Student: What surface does this minibinder cover on its target, a bacterial aniline dioxygenase sequence that may be a single domain of the enzyme?

The target sequence is MPRITFISPDGTKHEVDAKIGASAMETAVKLGVPGLVGECGGGLSCATCHVFVDPAQIELVGAAEDFEEEMLEDAVTPATQCSRLSCQIRMTEELDGLVLTIAAEQ

The 86-residue starting binder is SRRRREERRLRRRNARILASFLRRNPHMSEADKELVRELIRVVRDGSAGEMRRMRRKLARAKTKPAMMLLAFLEKFIRKLARIAAQ

In silico complex, binder last:
């Protein structure tokens, strides 16, 4: 099972195991990691699952596609080049050790 | 005019985003794929009336893709309104 480290805005780290094919958001919500809302249930109609990908892992994870970029424009915490909606990050074995920082506000 | 040129660029860009979304999501239902195709036409060339009708259609469909498209369309309409207000 690939492992994800979620870093809360206060710096607290939450290490969790993800199922392959689950999104990072689904994993966080199911395992009780605080701070991810996912108001639309991961449907790309909101921006309430905003995370920052560790800069070292950007190429591995990949940049947001154009549709996701449009939705990120509405994120309460301003998006950066490292921003993704965590519902759009599908966990694979290659993403073992993924580090995601949860945006301060959703 | 400058406003007309800016509007044309916005319409082309958003139509391309939707076309890319359609290509990347081949497993959507045929009904949802048709909603994407219809929204592409509306974004590219649609009147205000056509956009209002499309908004209602997406809201009634209530599928996950339809709700995504509705959020996209509402944002597109806001961008058009900003251009018109310049």
């Amino acid at each position: 099972m690939p492992r994800i480290t979620f870093i809360s805005p206060d710096g607290t780290k939450h290490e969790v195991d993800a199922k392959i094919g689950a999104s990072a958001m689904e994993t966080a919500v199911k395992l009780g990691v605080p701070g991810l809302v996912g108001e639309c249930g991961g449907g790309l109609s909101c921006a309430t699952c905003h995370v920052f990908v560790d800069p070292a892992q950007i190429e591995l994870v990949g940049a947001a596609e154009d549709f996701e970029e449009e939705m990120l424009e509405d994120a309460v915490t301003p998006a950066t080049q490292c921003s993704r909606l965590s519902c759009q990050i599908r966990m694979t074995e290659e993403l073992d050790g993924l580090v995601l920082t949860i945006a301060a506000e959703q | 005019s400058r406003r007309r040129r800016e509007e044309r660029r916005l319409r082309r860009r958003n139509a391309r985003i939707l076309a890319s979304f359609l290509r990347r999501n081949p497993h959507m239902s045929e009904a949802d794929k048709e909603l994407v195709r219809e929204l592409i036409r509306v974004v590219r060339d649609g009147s205000a009336g056509e956009m209002r009708r499309m908004r209602r259609k997406l809201a009634r469909a209530k599928t996950k893709p339809a709700m995504m498209l509705l959020a996209f369309l509402e944002k597109f309409i806001r961008k058009l309104a900003r251009i018109a207000a310049q």

Tutor: It covers an acidic, largely helical stretch from Glu65 to Asp74, which includes the hydrophobic Phe67, and a neighboring loop around Ser45. The binder's first and fourth helices meet this surface. Its Ile17, Phe21, Met68 and Phe72 surround the target's Phe67, while Arg13, Arg24, Lys75, Arg78 and Lys79 pair with carboxylates. Every structure and outcome here is computed, and no affinity is measured.

Student: What happens with glycine in place of the binder's Ser47?

Tutor: The variant ranks about the same. Neither residue makes lasting contact with the target from this loop, so the starting design remains the parent sequence, the best so far and the basis for the next mutation.

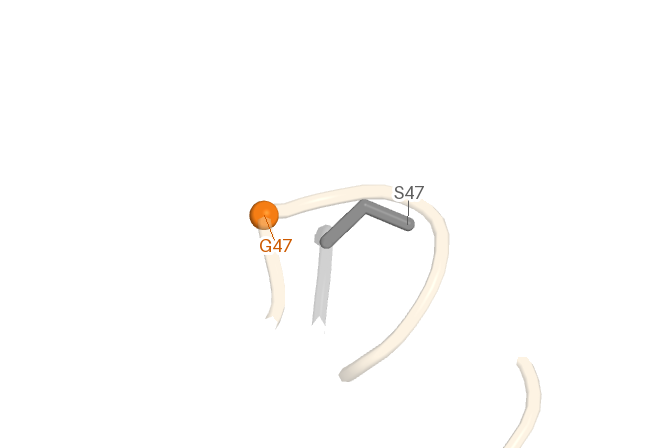
Glycine in place of Ser47, with the old side chain gray and the new orange; target residues, blue in these close-ups, are too distant to appear here. The close-ups each come from a single predicted structure, whose polar contacts are dashed; the text counts only contacts that most of the models share.

Student: And asparagine in place of Ser20?

Tutor: That is a predicted gain. Serine, in the first helix, has no stable partner, whereas the longer asparagine hydrogen-bonds to the target's Asp66, probably because its amide can reach the carboxylate. The binder's Arg24 also gains a salt bridge to Asp66. Asn20 joins the parent sequence.

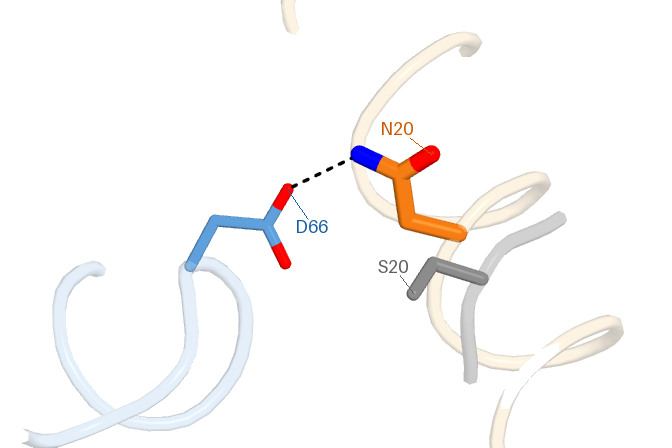
Asparagine in place of Ser20, with the target's Asp66.

Student: What about tyrosine in place of Ala71, in the fourth helix?

Tutor: The ranking hardly moves. Alanine touches the target's Ser45; tyrosine also reaches the target's Met71 and hydrogen-bonds to Asp74. However, the binder's Asn20 loses its hydrogen bond, and Arg24 and Phe72 lose some packing. These changes may cancel out, and alanine stays.

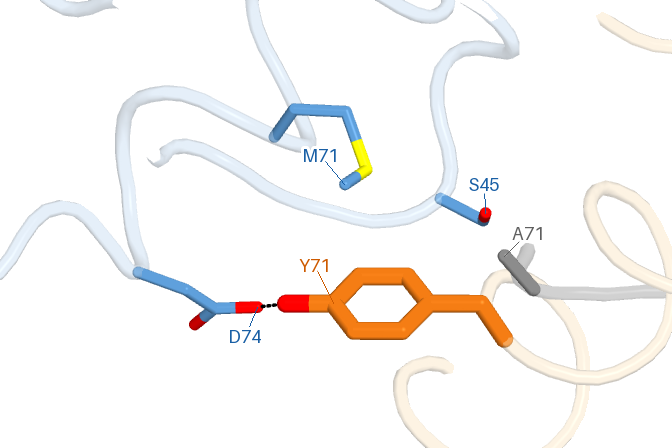
Tyrosine in place of Ala71, with the target's Ser45, Met71 and Asp74.

Student: Suppose we have phenylalanine in place of Ile17.

Tutor: The modelled interface deteriorates sharply. Isoleucine lies against the target's Asp66 and Phe67, and with phenylalanine the binder has no reliable placement. The rigid ring may be too bulky for this space, so Ile17 stays.

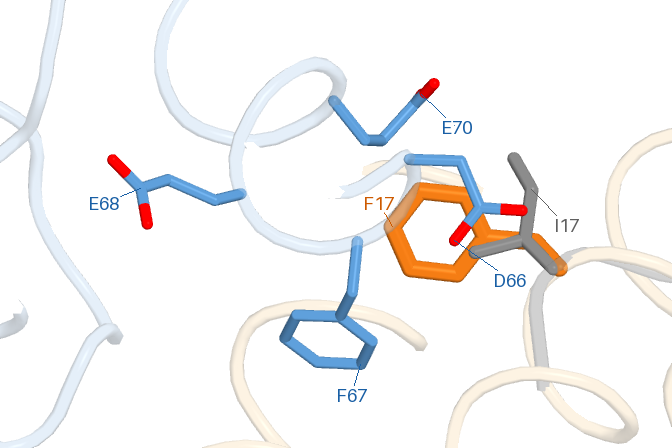
Phenylalanine in place of Ile17, overlaid on the parent's pose, with the target's Asp66, Phe67, Glu68 and Glu70.

Student: How about phenylalanine in place of Met68, tyrosine in place of Phe72 and histidine in place of Lys79, all together?

Tutor: They bring a large predicted loss. In the parent sequence, Met68 contacts the target's Leu44 and Phe67, Phe72 contacts its Phe67, Glu70 and Met71, and Lys79 pairs with its Glu70 and Glu73. The variant's position is uncertain. Crowding or lost charge could be responsible, but no single mutation can be blamed, and none is kept.

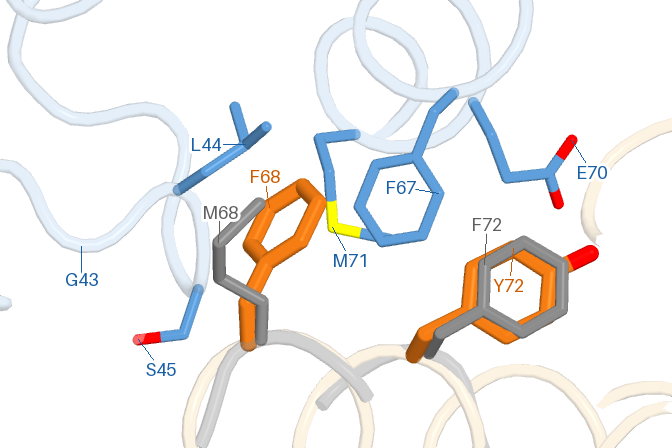
Phenylalanine in place of Met68 and tyrosine in place of Phe72, overlaid on the parent's pose, with target residues including Leu44, Phe67, Glu70 and Met71.

Student: And tyrosine in place of Leu18, aspartate in place of Arg24 and serine in place of Met68?

Tutor: This variant ranks far worse, with no dependable docking arrangement, and is dropped. The original Leu18 and Met68 both touch the target's Phe67, and Arg24 bridges to Glu65 and Asp66. Aspartate could repel those acids, and serine offers little hydrophobic surface, but the three effects cannot be separated.

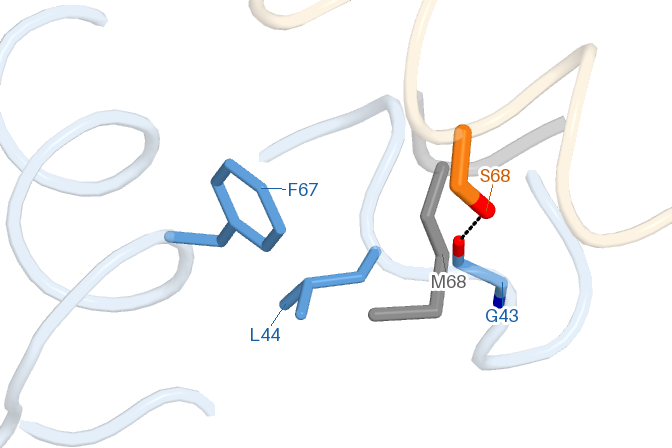
Serine in place of Met68, with the target's Gly43, Leu44 and Phe67.

Student: What does isoleucine in place of Lys75 do?

Tutor: It is predicted to diminish binding greatly. From the fourth helix, lysine rests against the target's Glu70 and Glu73 and forms salt bridges with Glu73 and Asp74. Isoleucine cannot pair with those charges, which plausibly explains why no convincing complex emerges. Lysine stays.

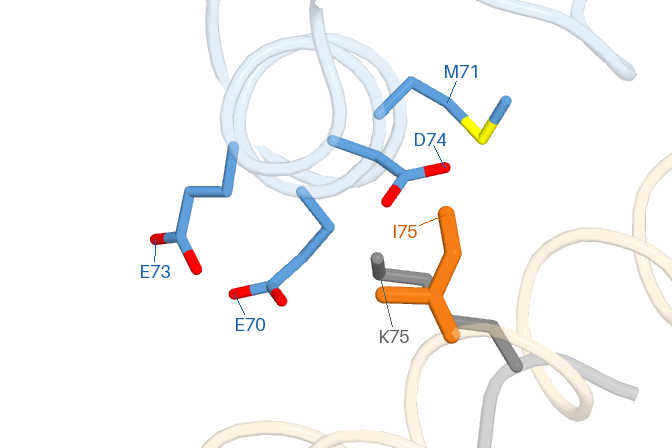
Isoleucine in place of Lys75, with the target's Glu70, Met71, Glu73 and Asp74.

Student: One helical turn along, what about leucine in place of Lys79?

Tutor: The predicted loss is large. Lysine's salt bridges to the target's Glu70 and Glu73 are impossible for leucine, and the binder finds no settled position. This site appears to need the charge, so Lys79 remains.

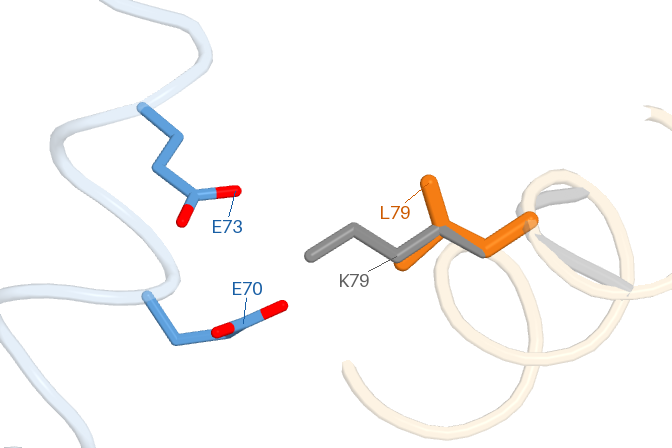
Leucine in place of Lys79, overlaid on the parent's pose, with the target's Glu70 and Glu73.

Student: How does leucine in place of Met54 fare?

Tutor: The modelled interface improves greatly, and Leu54 enters the parent sequence. Neither residue, in the third helix, makes steady contact with the target, yet the binder's Lys64 gains a hydrogen bond to the backbone of the target's Gly41. Leucine might adjust the binder's internal packing, but the contacts do not establish the cause.

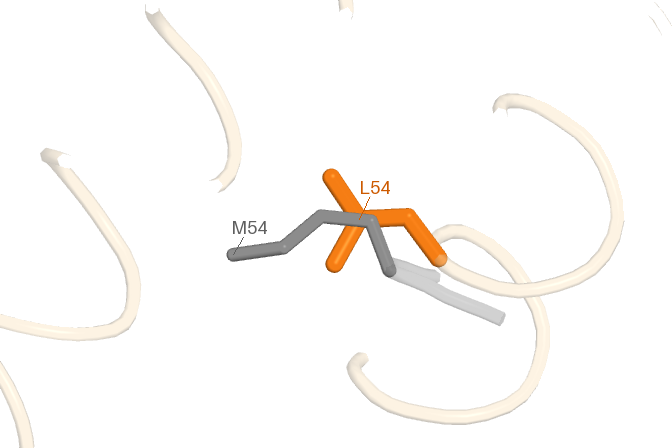
Leucine in place of Met54, with no target residue near enough to draw.

Student: Then what about serine in place of Lys64?

Tutor: It ranks much worse and is not kept. The bond to the target's Gly41 disappears, and serine only grazes Gly43. The binder's Lys75 gains a bond to the backbone of Glu70, but Ile17 loses contact with Phe67 and Arg24 no longer rests on Glu65. Lysine's reach seems to secure the binder at the target's loop.

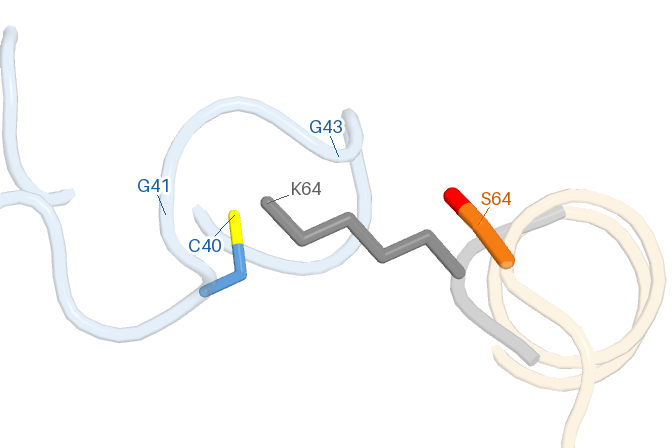
Serine in place of Lys64, with the target's Cys40, Gly41 and Gly43.

Student: What comes of methionine in place of Asn14, arginine in place of Glu30 and tyrosine in place of Ala71?

Tutor: Together they are predicted to boost binding, and all three are carried forward. Asn14 only brushes the target's Glu70, while methionine settles against it. Position 30, in the second helix, has no lasting contact either way. Tyr71 again adds the target's Met71 and Asp74 to the Ser45 contact. The binder's Lys75 gains a salt bridge to Glu70, though some packing by Leu18, Phe72 and Lys75 is lost. This variant alone cannot say which mutation helps.

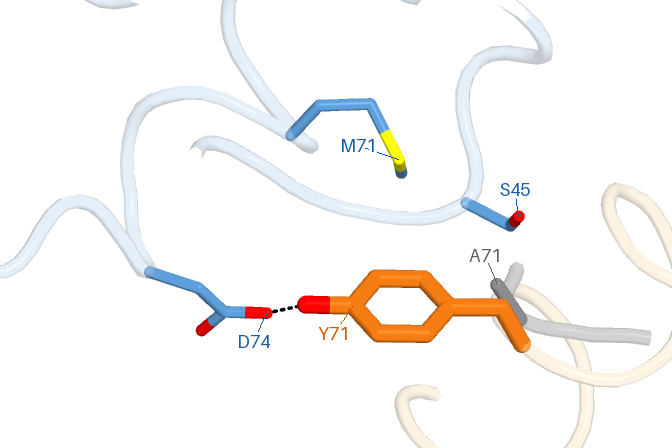
Tyrosine in place of Ala71 in the combined variant, with the target's Ser45, Met71 and Asp74.

Student: And glutamate in place of Lys75?

Tutor: The result is a large predicted loss, with no trustworthy placement. Lysine now pairs with the target's Glu70, Glu73 and Asp74 and hydrogen-bonds to the Glu70 backbone. Glutamate would put a negative charge amid those acids, so repulsion is likely. The parent sequence is unchanged.

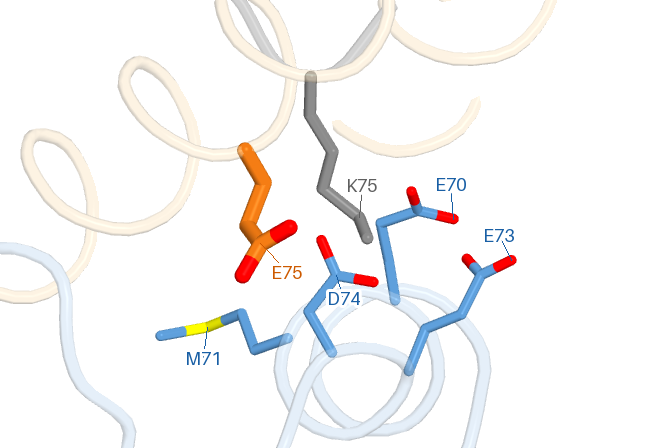
Glutamate in place of Lys75, with the target's Glu70, Met71, Glu73 and Asp74.

Student: What if we go back to alanine in place of Tyr71?

Tutor: The prediction is essentially level. Alanine keeps only the contact with the target's Ser45, but the binder's Phe72, Lys75 and Arg78 pick up contacts with the target's Glu70, Met71 and Asp74, respectively. Tyr71 stays, although the earlier gain probably comes from Met14, Arg30 or both.

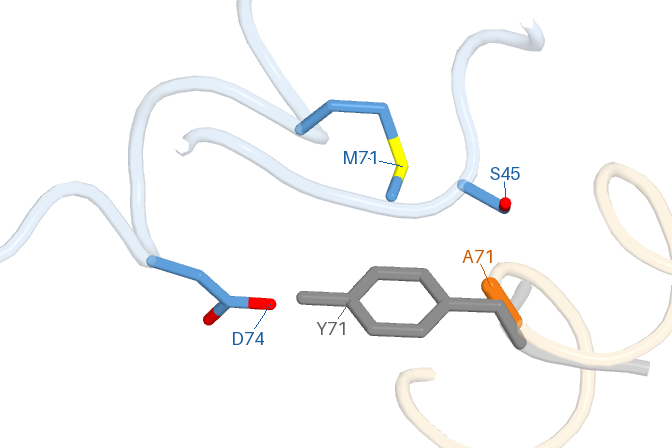
Alanine in place of Tyr71, with the target's Ser45, Met71 and Asp74.

Student: How about phenylalanine in place of the binder's Met67?

Tutor: The variant ranks far worse and is discarded. Both side chains merely skim the target's Ser45, so that contact explains little. Elsewhere, Leu18 regains the target's Phe67, but Met14 and Arg24 lose packing and Lys64 loses its bond to Gly41. The ring may shift how the binder sits.

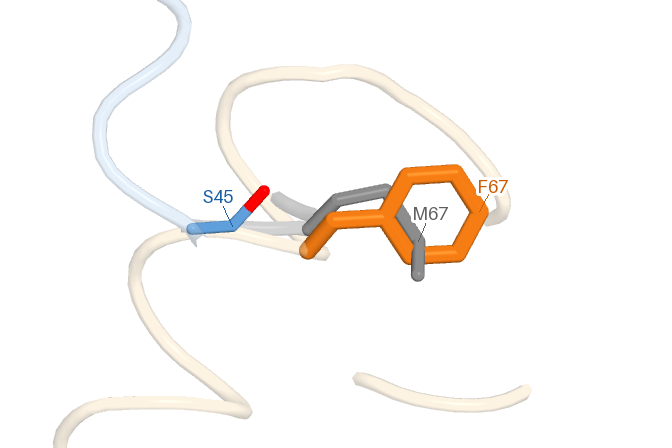
Phenylalanine in place of Met67, with the target's Ser45.

Student: What about leucine in place of Lys75?

Tutor: The modelled interface deteriorates badly. Leucine still lies against the target's Glu70 and Asp74, but lysine's salt bridges and backbone bond vanish, as does the Lys64 bond to Gly41. New contacts from the binder's Tyr71, Arg78 and Lys79 do not compensate. Packing alone seems insufficient, and lysine stays.

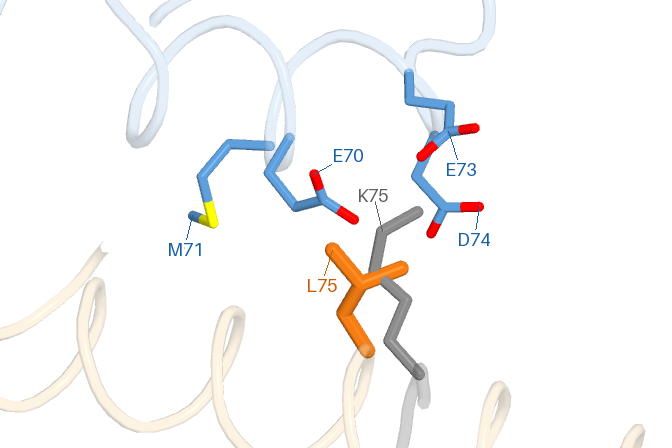
Leucine in place of Lys75, with the target's Glu70, Met71, Glu73 and Asp74.

Student: And asparagine in place of Arg24?

Tutor: There is no clear predicted change. Arginine's packing against the target's Glu65 and salt bridges to Glu65 and Asp66 give way to a hydrogen bond with Glu65. Positive charge appears dispensable here, though Arg24 is retained.

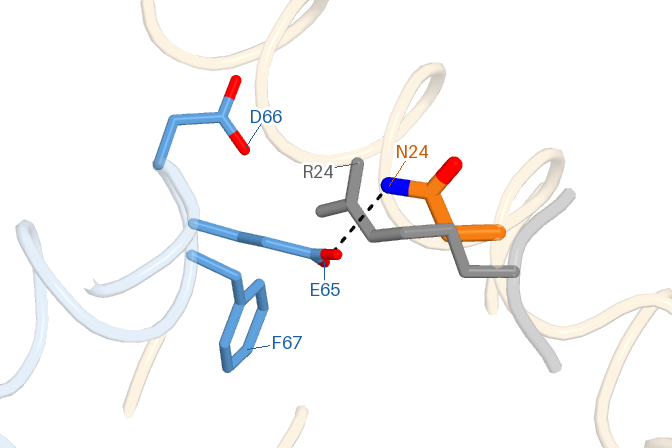
Asparagine in place of Arg24, with the target's Glu65, Asp66 and Phe67.

Student: What does asparagine do in place of Lys75?

Tutor: It is predicted to diminish binding sharply, so it is not adopted. Asparagine hydrogen-bonds to the side chain and backbone of the target's Glu70 but forms no salt bridges. The binder's Arg78 gains Asp74, while Arg24 loses packing and Lys64 loses Gly41. All the replacements at position 75 lack a positive charge, which is likely what matters.

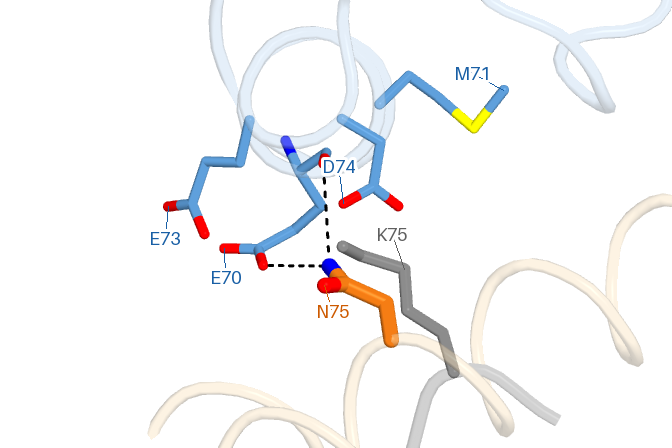
Asparagine in place of Lys75, with the target's Glu70, Met71, Glu73 and Asp74.

Student: And lysine in place of Arg24?

Tutor: That gives a large predicted loss despite conserving the charge. Lysine keeps the salt bridge to the target's Asp66 but lets go of Glu65. The binder's Met14, Asn20 and Lys64 lose their contacts too, while Leu18 regains Phe67. Since asparagine holds Glu65 and is tolerated, engaging that residue may matter more than charge. Arginine stays.

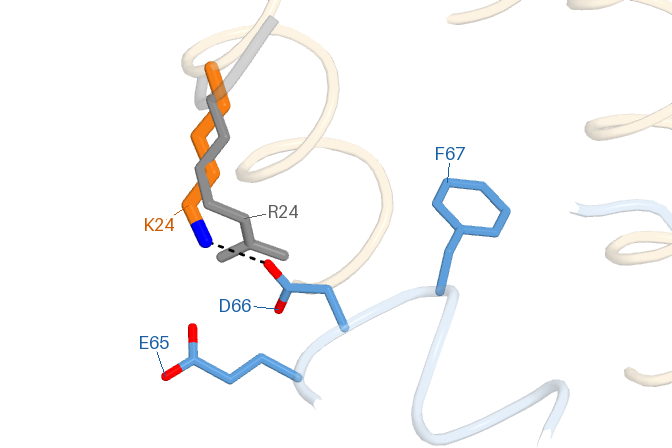
Lysine in place of Arg24, with the target's Glu65, Asp66 and Phe67.

Student: Which design comes out best overall?

Tutor: The parent sequence carrying Met14, Asn20, Arg30, Leu54 and Tyr71. It ranks far better than the start, and its interface is predicted with confidence.

Its sequence is SRRRREERRLRRRMARILANFLRRNPHMSRADKELVRELIRVVRDGSAGEMRRLRRKLARAKTKPAMMLLYFLEKFIRKLARIAAQ

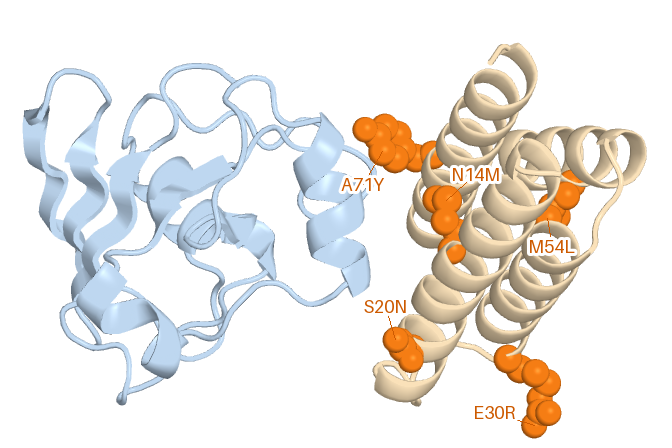
The final complex, with the target pale blue, the binder pale orange and side chains that differ from the start as orange spheres.

Student: So what does this target want from a binder?

Tutor: The predictions favor hydrophobic side chains around the target's Phe67, supplied by the binder's Ile17, Phe21, Met68 and Phe72, and lysines at 75 and 79 facing the acidic patch of Glu70, Glu73 and Asp74. At the edges, they favor Lys64 reaching the target's Gly41 backbone, Asn20 bonding to Asp66, and arginine or asparagine at 24 engaging Glu65. Leucine is preferred at 54, apparently indirectly. Met14 and Arg30 are supported only as a pair, and position 71 accepts alanine or tyrosine.

They disfavor phenylalanine at binder positions 17 and 67, serine at 64, lysine at 24, and giving up the positive charge at 75 or 79.